The target is an antibiotic biosynthesis monooxygenase from Chloroflexota: MAVKVIMERTVSSDNQGELAELLKELRARAIRQPGYVSGETLFSVDRPGAHLVISTWESLRDWKNWEKSPERTELVGKVEALLSEPSKVTVFATTPRAIAEGV

The starting antibody Fv, numbered sequentially along VH and VL: VH: QVQLQESGPGLVAPSQSLSITCTVSGFALSYEFINWVRQPPGKGLEWLGMISFSGKTKYNSALKSRLSISKDNSKSQVFLKMNSLHTDDTARYYCARLAFGPLGYWGQGTTLTVSS VL: DIVLTQSPASLSASVGETVTITCRASGNIYGRLAWYQQKQGKSPQLLVYSASNLADGVPSRFSGSGSGTQYSLKINSLQPEDFGSYYCQHLENFAATFGGGTKLEIK

Backbone model:
């Protein structure tokens, strides 16, 4: 089941350059992972420093394998160290299992 | 193998300047943040500052006027300078790298004694 | 700036006892707290990251907990090798802050 992973971050203006470079490296590594489908980075028009990353994976397992990999965990640790508040991560599927089963 | 190793002068007179080198191996300084931490004899850990992979620095606000951190990526080295030394600056000085967010990789530390 | 207040400053305990060390933050740190062990003459060693995750190789008798401004490190069934100093640490905007430390001594 394909999933979309939504990651929200807010960074202070003095750390935007470092965040941009870390996110670029994270994306470069993510696109080579099994099950990676697509990704985009969005910037808030009304909240300076607010970022939204949307990635699509072929399965929840493919996302989970990348999410807990040492390679990702090390880079994300650096990203989180830049932030005043933690990233907000939400995972969505195209349909709920109960709806897909005709409940 | 991730390693950090500090080297410094050992003994320095008051009012002079300190220069300590952190030499890293087993990783590149790209996408890394190197931190400096000191520990006076019998006391706790005190963060001094850090340098980002892009060369941006942040310092402990109480010491900012006396500190300078720089690096040389081609030599895999990070440098800590501290001006106007006092006997209170006597401490073990560490360099450290992030792991999983916090400082997960530490050097062995190098001792600085400031003695008149 | 976040300030970490660690207590107690020192603690005496016997092998086999269970002890708890606390760390209070001056503001919400959202679970971004680490615990370190430092044995005399050695560099600090990471025990816990993100409030409750054990670092690799750390015995399961160690556990971290807490949220918001209140955090704890618990050591069940103390062993001789557990005596030393313990520090909490928070990192935010690439500025690190350490607690004052807790010296754990054998009774």
């Amino acid at each position: 089941m394909a999933v979309k992973v939504i990651m929200e971050r807010t960074v202070s203006s003095d750390n935007q350059g470092e965040l941009a470079e870390l996110l670029k490296e994270l994306r470069a590594r993510a696109i080579r992972q099994p099950g990676y489908v697509s990704g985009e980075t969005l910037f808030s028009v009304d909240r300076p420093g607010a970022h939204l990353v949307i990635s699509t994976w072929e399965s929840l397992r493919d996302w989970k394998n990348w999410e807990k990999s040492p390679e990702r965990t090390e880079l994300v640790g650096k990203v989180e160290a830049l932030l005043s508040e933690p990233s907000k991560v939400t995972v969505f599927a195209t349909t709920p299992r109960a709806i897909a089963e005709g409940v | 193998q991730v390693q950090l190793q500090e080297s410094g002068p050992g003994l320095v007179a008051p009012s002079q300047s300190l220069s300590i080198t952190c030499t890293v191996s087993g990783f590149a300084l790209s996408y890394e943040f190197i931190n400096w931490v000191r520990q006076p004899p019998g006391k706790g850990l005190e963060w001094l500052g850090m340098i980002s992979f892009s060369g941006k620095t942040k310092y402990n606000s109480a010491l900012k006027s006396r500190l300078s951190i720089s690096k040389d990526n081609s030599k895999s080295q990070v440098f800590l300078k501290m001006n106007s030394l006092h006997t209170d600056d006597t401490a073990r000085y560490y360099c450290a790298r992030l792991a999983f967010g916090p400082l997960g990789y530490w050097g062995q530390g190098t001792t600085l004694t400031v003695s008149s | 700036d976040i300030v970490l207040t660690q207590s107690p400053a020192s603690l005496s305990a016997s092998v086999g006892e269970t002890v708890t060390i606390t760390c209070r933050a001056s503001g919400n740190i959202y679970g971004r707290l680490a615990w370190y062990q430092q044995k005399q003459g050695k560099s600090p060693q990471l025990l816990v990251y993100s409030a409750s995750n054990l670092a690799d190789g750390v015995p399961s008798r160690f556990s971290g907990s807490g949220s918001g401004t209140q955090y704890s490190l618990k050591i069940n069934s103390l062993q001789p090798e557990d005596f030393g100093s313990y520090y909490c640490q928070h990192l935010e905007n690439f500025a690190a802050t350490f607690g004052g430390g807790t010296k754990l001594e054998i009774k």

None of these binders has been made or assayed, and all structures and binding effects are predictions.

## VL Phe94→Met

VL Phe94, in CDR-L3, rests against target Ala81 and Leu82 and makes a backbone hydrogen bond to Ala81. With Phe94→Met introduced, predicted affinity rises, and the variant becomes the parent sequence. Methionine keeps that bond and the Leu82 contact, perhaps because a flexible chain fits here more easily than a ring. Elsewhere, VL Asn93 gains a hydrogen bond to target Asn15 and VH Ser54 engages Glu18 more closely, while VH Tyr31 leaves Glu21, Leu22 and Glu25.

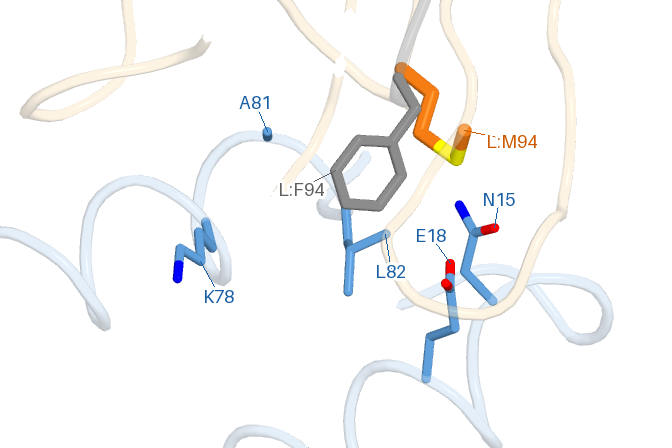
VL Phe94→Met near target Ala81 and Leu82, with the old side chain gray, the new one orange and target residues blue. Dashes in these pictures mark polar contacts in a single prediction; the description keeps to bonds found in a majority of the models.

## VH Lys56→Arg/Phe100→Tyr

VH Lys56, in CDR-H2, hydrogen-bonds to the backbone of target Asp14, and Phe100, in CDR-H3, lies against Thr73 and Glu74. What is modeled here is Lys56→Arg/Phe100→Tyr, and it appears to enhance binding, so both changes are kept. Arginine retains the Asp14 bond and adds a hydrogen bond to Asn15 and a salt bridge to Glu18; tyrosine touches only Thr73. The broad guanidinium group plausibly suits this polar, acidic patch, although this variant cannot separate the changes.

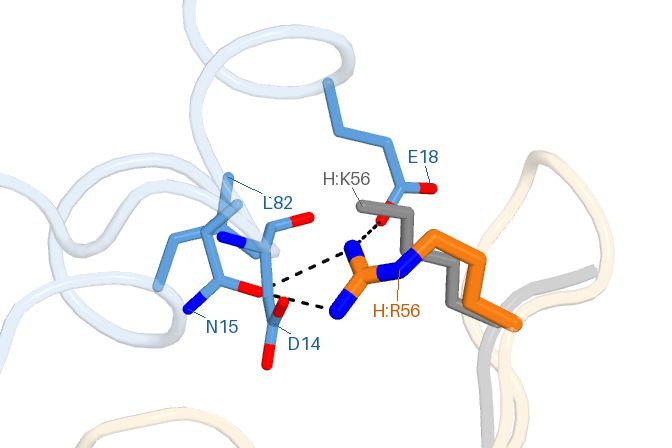
VH Lys56→Arg beside target Asp14, Asn15 and Glu18.

## VH Ser52→Tyr/Ser54→Ile

Both of these CDR-H2 serines hydrogen-bond to target Glu18. The Ser52→Tyr/Ser54→Ile variant's predicted affinity decreases sharply, and the parent sequence stands. Tyrosine reaches Asn15 and Leu82, and isoleucine keeps a backbone bond to Glu18, but neither side chain hydrogen-bonds to that glutamate. Crowding a carboxylate while removing its hydroxyl partners is probably costly. The hydrogen bonds from VL Tyr30 to target Glu85 and VL Asn93 to Asn15 also disappear.

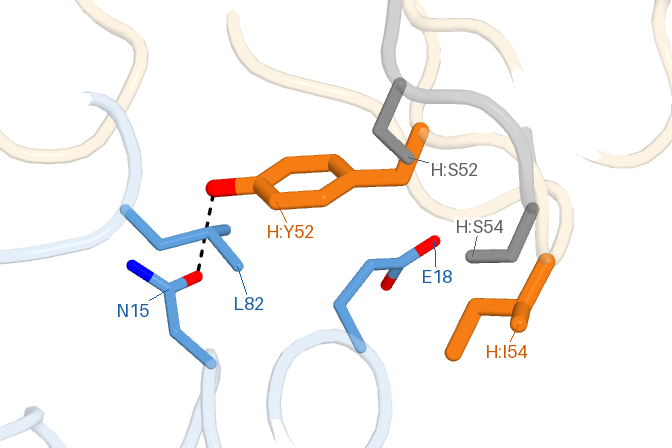
VH Ser52→Tyr/Ser54→Ile with target Asn15, Glu18 and Leu82.

## VH Glu32→Trp

VH Glu32, in CDR-H1, forms a salt bridge with target Lys78. Given Glu32→Trp, the model would expect greatly diminished binding, and the change is dropped. The indole lies against Glu74 and Lys78, but the bridge is gone, as is the one from VH Arg97 to Glu74. Nonpolar contact seems a poor substitute for these charge pairs, even though VL Arg32 gains a bridge to target Glu80.

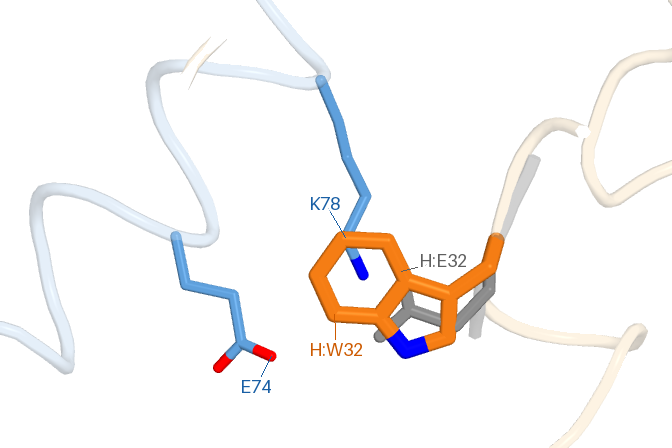
VH Glu32→Trp beside target Glu74 and Lys78.

## VH Tyr31→Lys/VL Glu92→Ala

VH Tyr31, in CDR-H1, now holds target Lys78 only through a backbone hydrogen bond, and VL Glu92, in CDR-L3, leans on Ser84. By the model's reckoning, the Tyr31→Lys/Glu92→Ala variant is a stronger binder, and it becomes the parent sequence. Lysine preserves the backbone bond, while alanine merely grazes Ala81, Leu83 and Ser84. The contacts do not explain the gain. Each change makes the binder more positive, which may suit a site rich in glutamates.

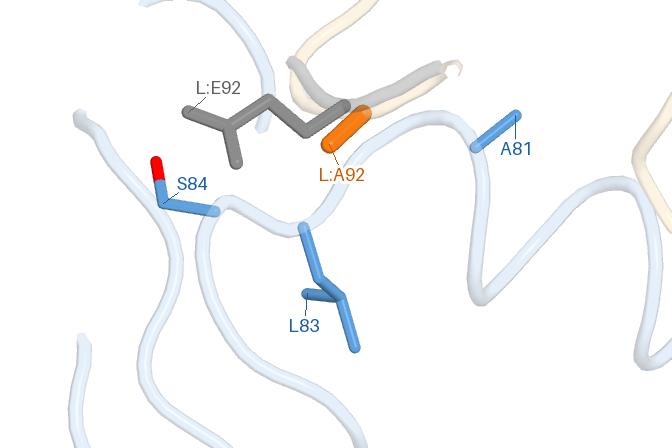
VL Glu92→Ala near target Ala81, Leu83 and Ser84.

## VL Asn93→Ala

VL Asn93 hydrogen-bonds to target Asn15 and pairs its backbone with those of Ala81 and Leu83. After Asn93→Ala, the binder is predicted to hold the target more loosely, so asparagine stays. Alanine keeps the backbone pairing and touches Ser84, but the Asn15 bond is lost, along with the packing of VL Arg32 on Glu85. The amide probably matters because it ties this loop to a second target helix.

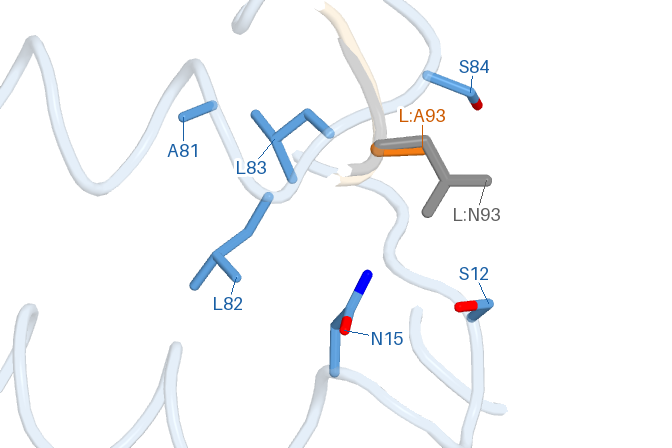
VL Asn93→Ala among target Asn15, Ala81, Leu83 and Ser84.

## VH Ser52→Arg/VL Tyr30→Lys

VH Ser52 hydrogen-bonds to target Glu18; VL Tyr30, in CDR-L1, hydrogen-bonds to Glu85 and lies against it and Pro86. With Ser52→Arg/Tyr30→Lys introduced, computed affinity falls, and neither is kept. Arginine bridges to Glu18 and bonds to Asn15, and lysine bridges to Glu85. However, VH Arg56 gives up Asn15 and Glu18 and forms a salt bridge with Asp14. The arginines may compete for partners, though the loss of the VL ring could also contribute.

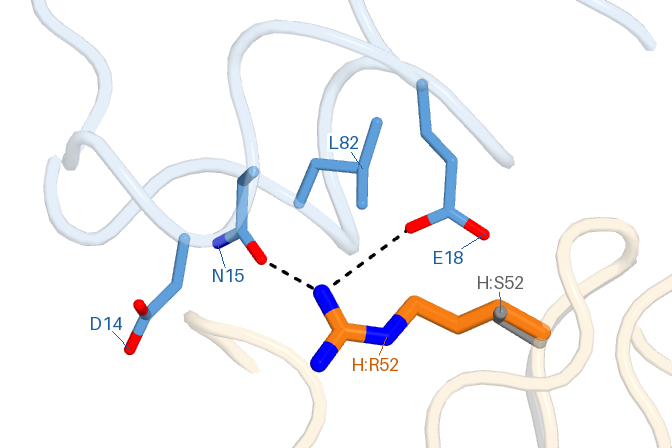
VH Ser52→Arg with target Asp14, Asn15 and Glu18.

## VH Ala99→Leu

VH Ala99, in CDR-H3, only brushes target Glu74. Modeled here, Ala99→Leu appears to leave binding unaffected, and it is not adopted. Leucine settles against Glu74, as does VH Tyr100. Extra nonpolar contact with a charged residue presumably earns little.

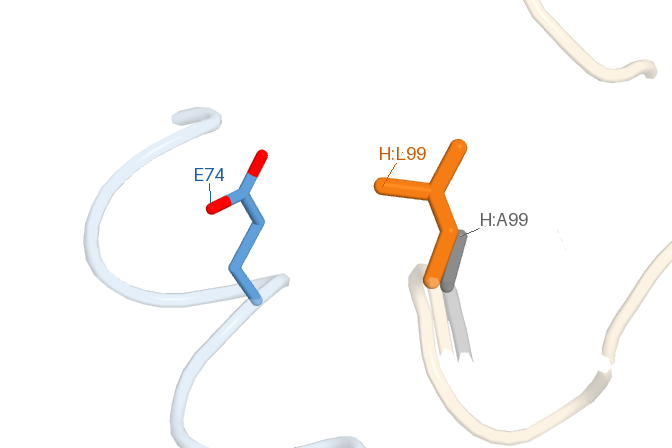
VH Ala99→Leu beside target Glu74.

## VH Phe53→Tyr

VH Phe53, in CDR-H2, covers target Glu18, Glu21 and Leu22. The Phe53→Tyr variant's predicted affinity is maintained, and the parent sequence is unchanged. Tyrosine stays on Glu18 and Leu22, losing Glu21 but hydrogen-bonding to the Glu18 backbone. These differences may roughly cancel.

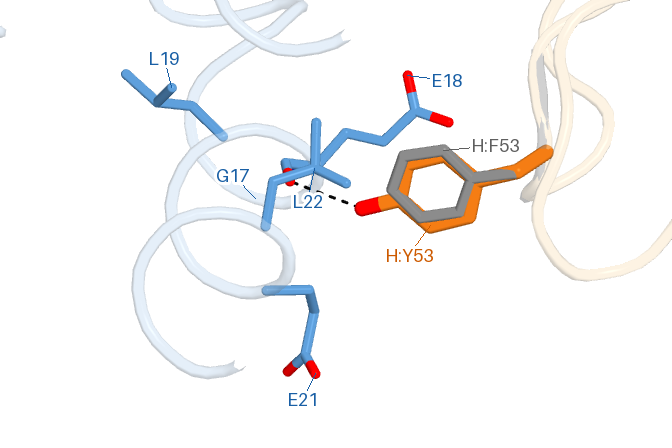
VH Phe53→Tyr with target Glu18, Glu21 and Leu22.

## VH Phe33→Asp

VH Phe33, in CDR-H1, sits against target Lys78 and Leu82. Given Phe33→Asp, the model would expect far poorer binding, so the ring stays. Aspartate finds no lasting partner, even with Lys78 nearby, and VH Ser54 loses its backbone bond to Glu18. The position seems to need a nonpolar surface for the leucine and the lysine's hydrocarbon stem, which a short carboxylate cannot offer.

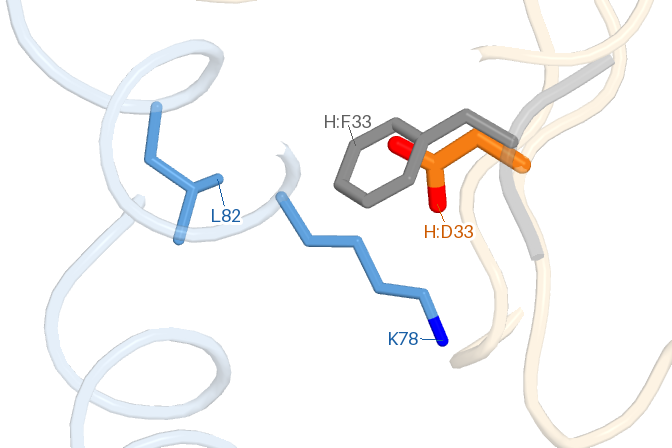
VH Phe33→Asp near target Lys78 and Leu82.

## VH Gly101→Asn/VL Leu91→Phe

VH Gly101, in CDR-H3, scarcely meets target Gly77, while VL Leu91, in CDR-L3, rests on Ala81. By the model's reckoning, the Gly101→Asn/Leu91→Phe variant is a weaker binder, and it is set aside. Asparagine contacts Gly77 and Glu80, and phenylalanine remains on Ala81, so no lost contact explains the result. Added bulk may fit poorly where small target residues let the helix approach closely.

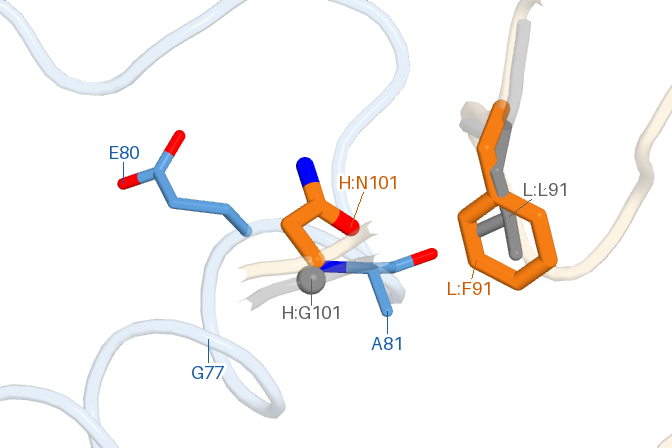
VH Gly101→Asn/VL Leu91→Phe facing target Gly77, Glu80 and Ala81.

## VL Tyr30→Phe

VL Tyr30 lies along target Glu85 and Pro86 and hydrogen-bonds to the glutamate. After Tyr30→Phe, the binder is expected to hold on about as tightly as the parent sequence, which is retained. Phenylalanine keeps the packing without the hydrogen bond, suggesting that the hydroxyl adds little.

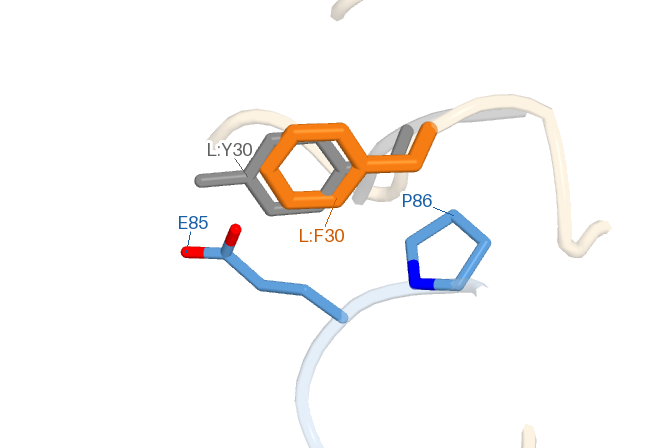
VL Tyr30→Phe against target Glu85 and Pro86.

## VH Ser54→Thr

VH Ser54 hydrogen-bonds to target Glu18 through its backbone and side chain. With Ser54→Thr introduced, predicted affinity holds steady, and serine remains. Threonine reproduces these interactions, so an extra methyl group seems tolerable when the hydroxyl is preserved.

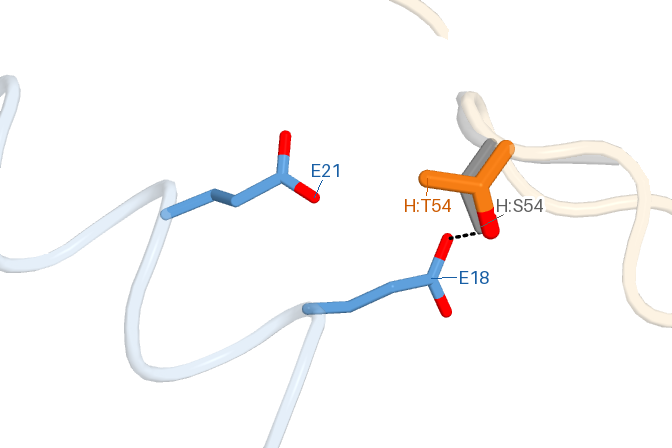
VH Ser54→Thr near target Glu18 and Glu21.

## VH Leu98→Val/VL Asn93→Arg

VH Leu98, in CDR-H3, makes only glancing contact with target Ala81, while VL Asn93 links Asn15 with the Ala81 and Leu83 backbone. The modeled pair Leu98→Val/Asn93→Arg appears to impair binding and is discarded. Valine remains marginal, near Gly77 and Ala81. Arginine keeps the backbone pairing and touches Ser84 but misses Asn15. This echoes Asn93→Ala, although valine may share responsibility.

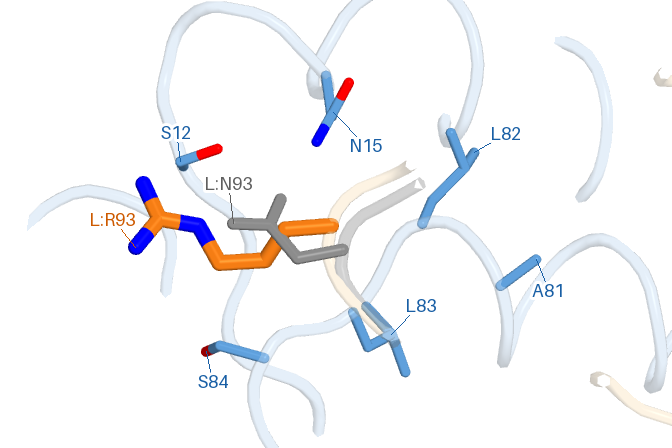
VL Asn93→Arg among target Asn15, Ala81, Leu83 and Ser84.

## VH Phe53→Leu/Tyr100→Val

VH Phe53 spans target Glu18, Glu21 and Leu22, and VH Tyr100 rests on Thr73. The Phe53→Leu/Tyr100→Val variant's computed affinity is essentially unchanged, and the parent sequence stands. Leucine loses Glu21 but still covers Glu18 and Leu22, adding a backbone bond to Glu18; valine still reaches Thr73. Unless opposing effects cancel, neither position needs an aromatic ring.

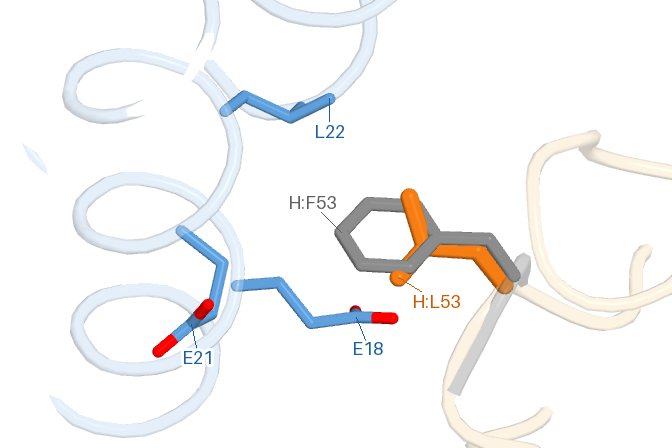
VH Phe53→Leu with target Glu18, Glu21 and Leu22.

## VH Phe33→Ile/Arg97→Ile

VH Phe33 contacts target Lys78 and Leu82, and VH Arg97, in CDR-H3, forms a salt bridge with Glu74. Given Phe33→Ile/Arg97→Ile, the model would expect diminished binding, and neither is carried forward. Ile33 keeps Lys78 but not Leu82, and Ile97 has no stable target contact. Either loss could be responsible, and the bridge may also help by offsetting the repulsion between target Glu74 and nearby VH Glu32.

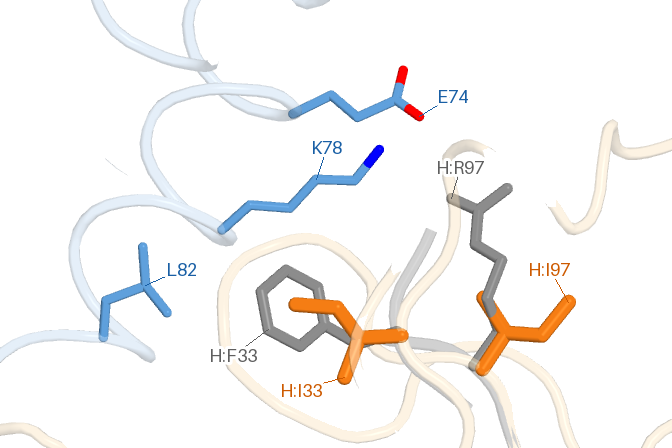
VH Phe33→Ile/Arg97→Ile with target Glu74, Lys78 and Leu82.

## VH Tyr100→Phe

VH Tyr100 lies on target Thr73, and this change restores the starting residue. By the model's reckoning, the Tyr100→Phe variant is as good a binder as the parent sequence, which keeps its tyrosine. Phenylalanine touches Thr73 and regains Glu74. The hydroxyl seems dispensable, pointing to VH Lys56→Arg as the likely source of their earlier joint gain.

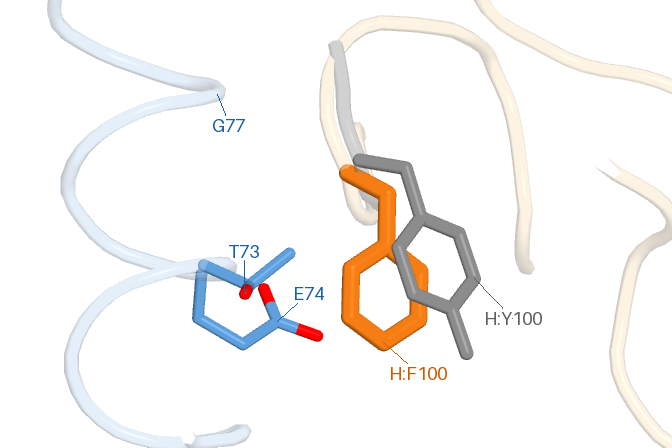
VH Tyr100→Phe near target Thr73, Glu74 and Gly77.

## VH Leu98→Tyr/VL Asn93→Leu

VH Leu98 skims target Ala81, and VL Asn93 bonds to Asn15 and the backbone of Ala81 and Leu83. After Leu98→Tyr/Asn93→Leu, the modeled binder holds on more loosely, and both are dropped. Tyrosine presses on Ala81, while leucine keeps the backbone pairing and lies against Leu83 and Ser84. The Asn15 bond is again missing, a likely cause shared by every replacement of Asn93, though tyrosine's part is unresolved.

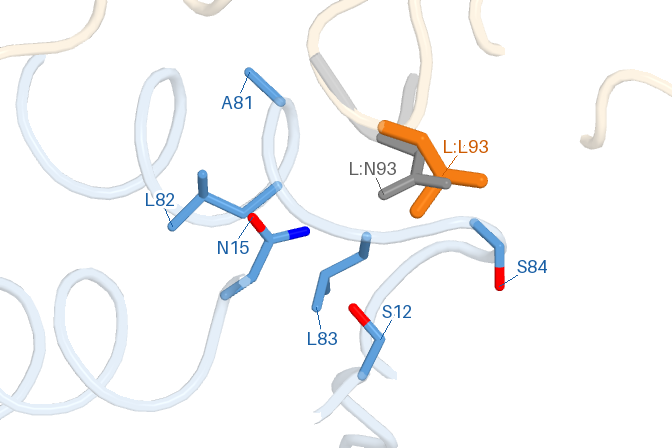
VL Asn93→Leu among target Asn15, Ala81, Leu83 and Ser84.

## The resulting design

The best design carries VH Tyr31→Lys/Lys56→Arg/Phe100→Tyr and VL Glu92→Ala/Phe94→Met. It is predicted to bind far better than the starting antibody, with a confidently modeled interface.

Its sequence: VH: QVQLQESGPGLVAPSQSLSITCTVSGFALSKEFINWVRQPPGKGLEWLGMISFSGRTKYNSALKSRLSISKDNSKSQVFLKMNSLHTDDTARYYCARLAYGPLGYWGQGTTLTVSS VL: DIVLTQSPASLSASVGETVTITCRASGNIYGRLAWYQQKQGKSPQLLVYSASNLADGVPSRFSGSGSGTQYSLKINSLQPEDFGSYYCQHLANMAATFGGGTKLEIK

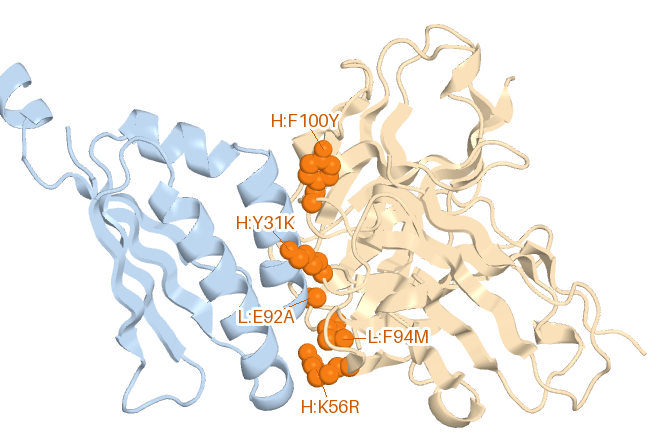
The final complex, with the target pale blue, the binder pale orange and side chains that differ from the start as orange spheres.

## What the target wants

Around target Asp14, Asn15 and Glu18, the predictions favor well-placed hydrogen-bond donors: serine at VH 52, serine or threonine at VH 54, arginine at VH 56 and asparagine at VL 93. At target Lys78 and Glu74, they favor complementary charges from VH Glu32 and Arg97.

Target Leu82 is best served by nonpolar partners, phenylalanine at VH 33 and methionine at VL 94. The backbone of CDR-L3 pairs with target Ala81 and Leu83, and VL Arg32 bonds to the backbone of Glu80, Leu83 and Ser84, a contact left untested by substitution. There is more freedom at VL 30, where either tyrosine or phenylalanine covers Glu85 and Pro86, and at VH 53 and 100, which accept aromatic or aliphatic side chains.

The predictions weigh against trading polar partners for bulk, placing a carboxylate at VH 33, and probably crowding VH 52 or the helix face at target Gly77 and Ala81. A more positive binder, with VH Lys31 and VL Ala92, may suit this acidic surface, but a new salt bridge offers no assured gain when it displaces an existing one.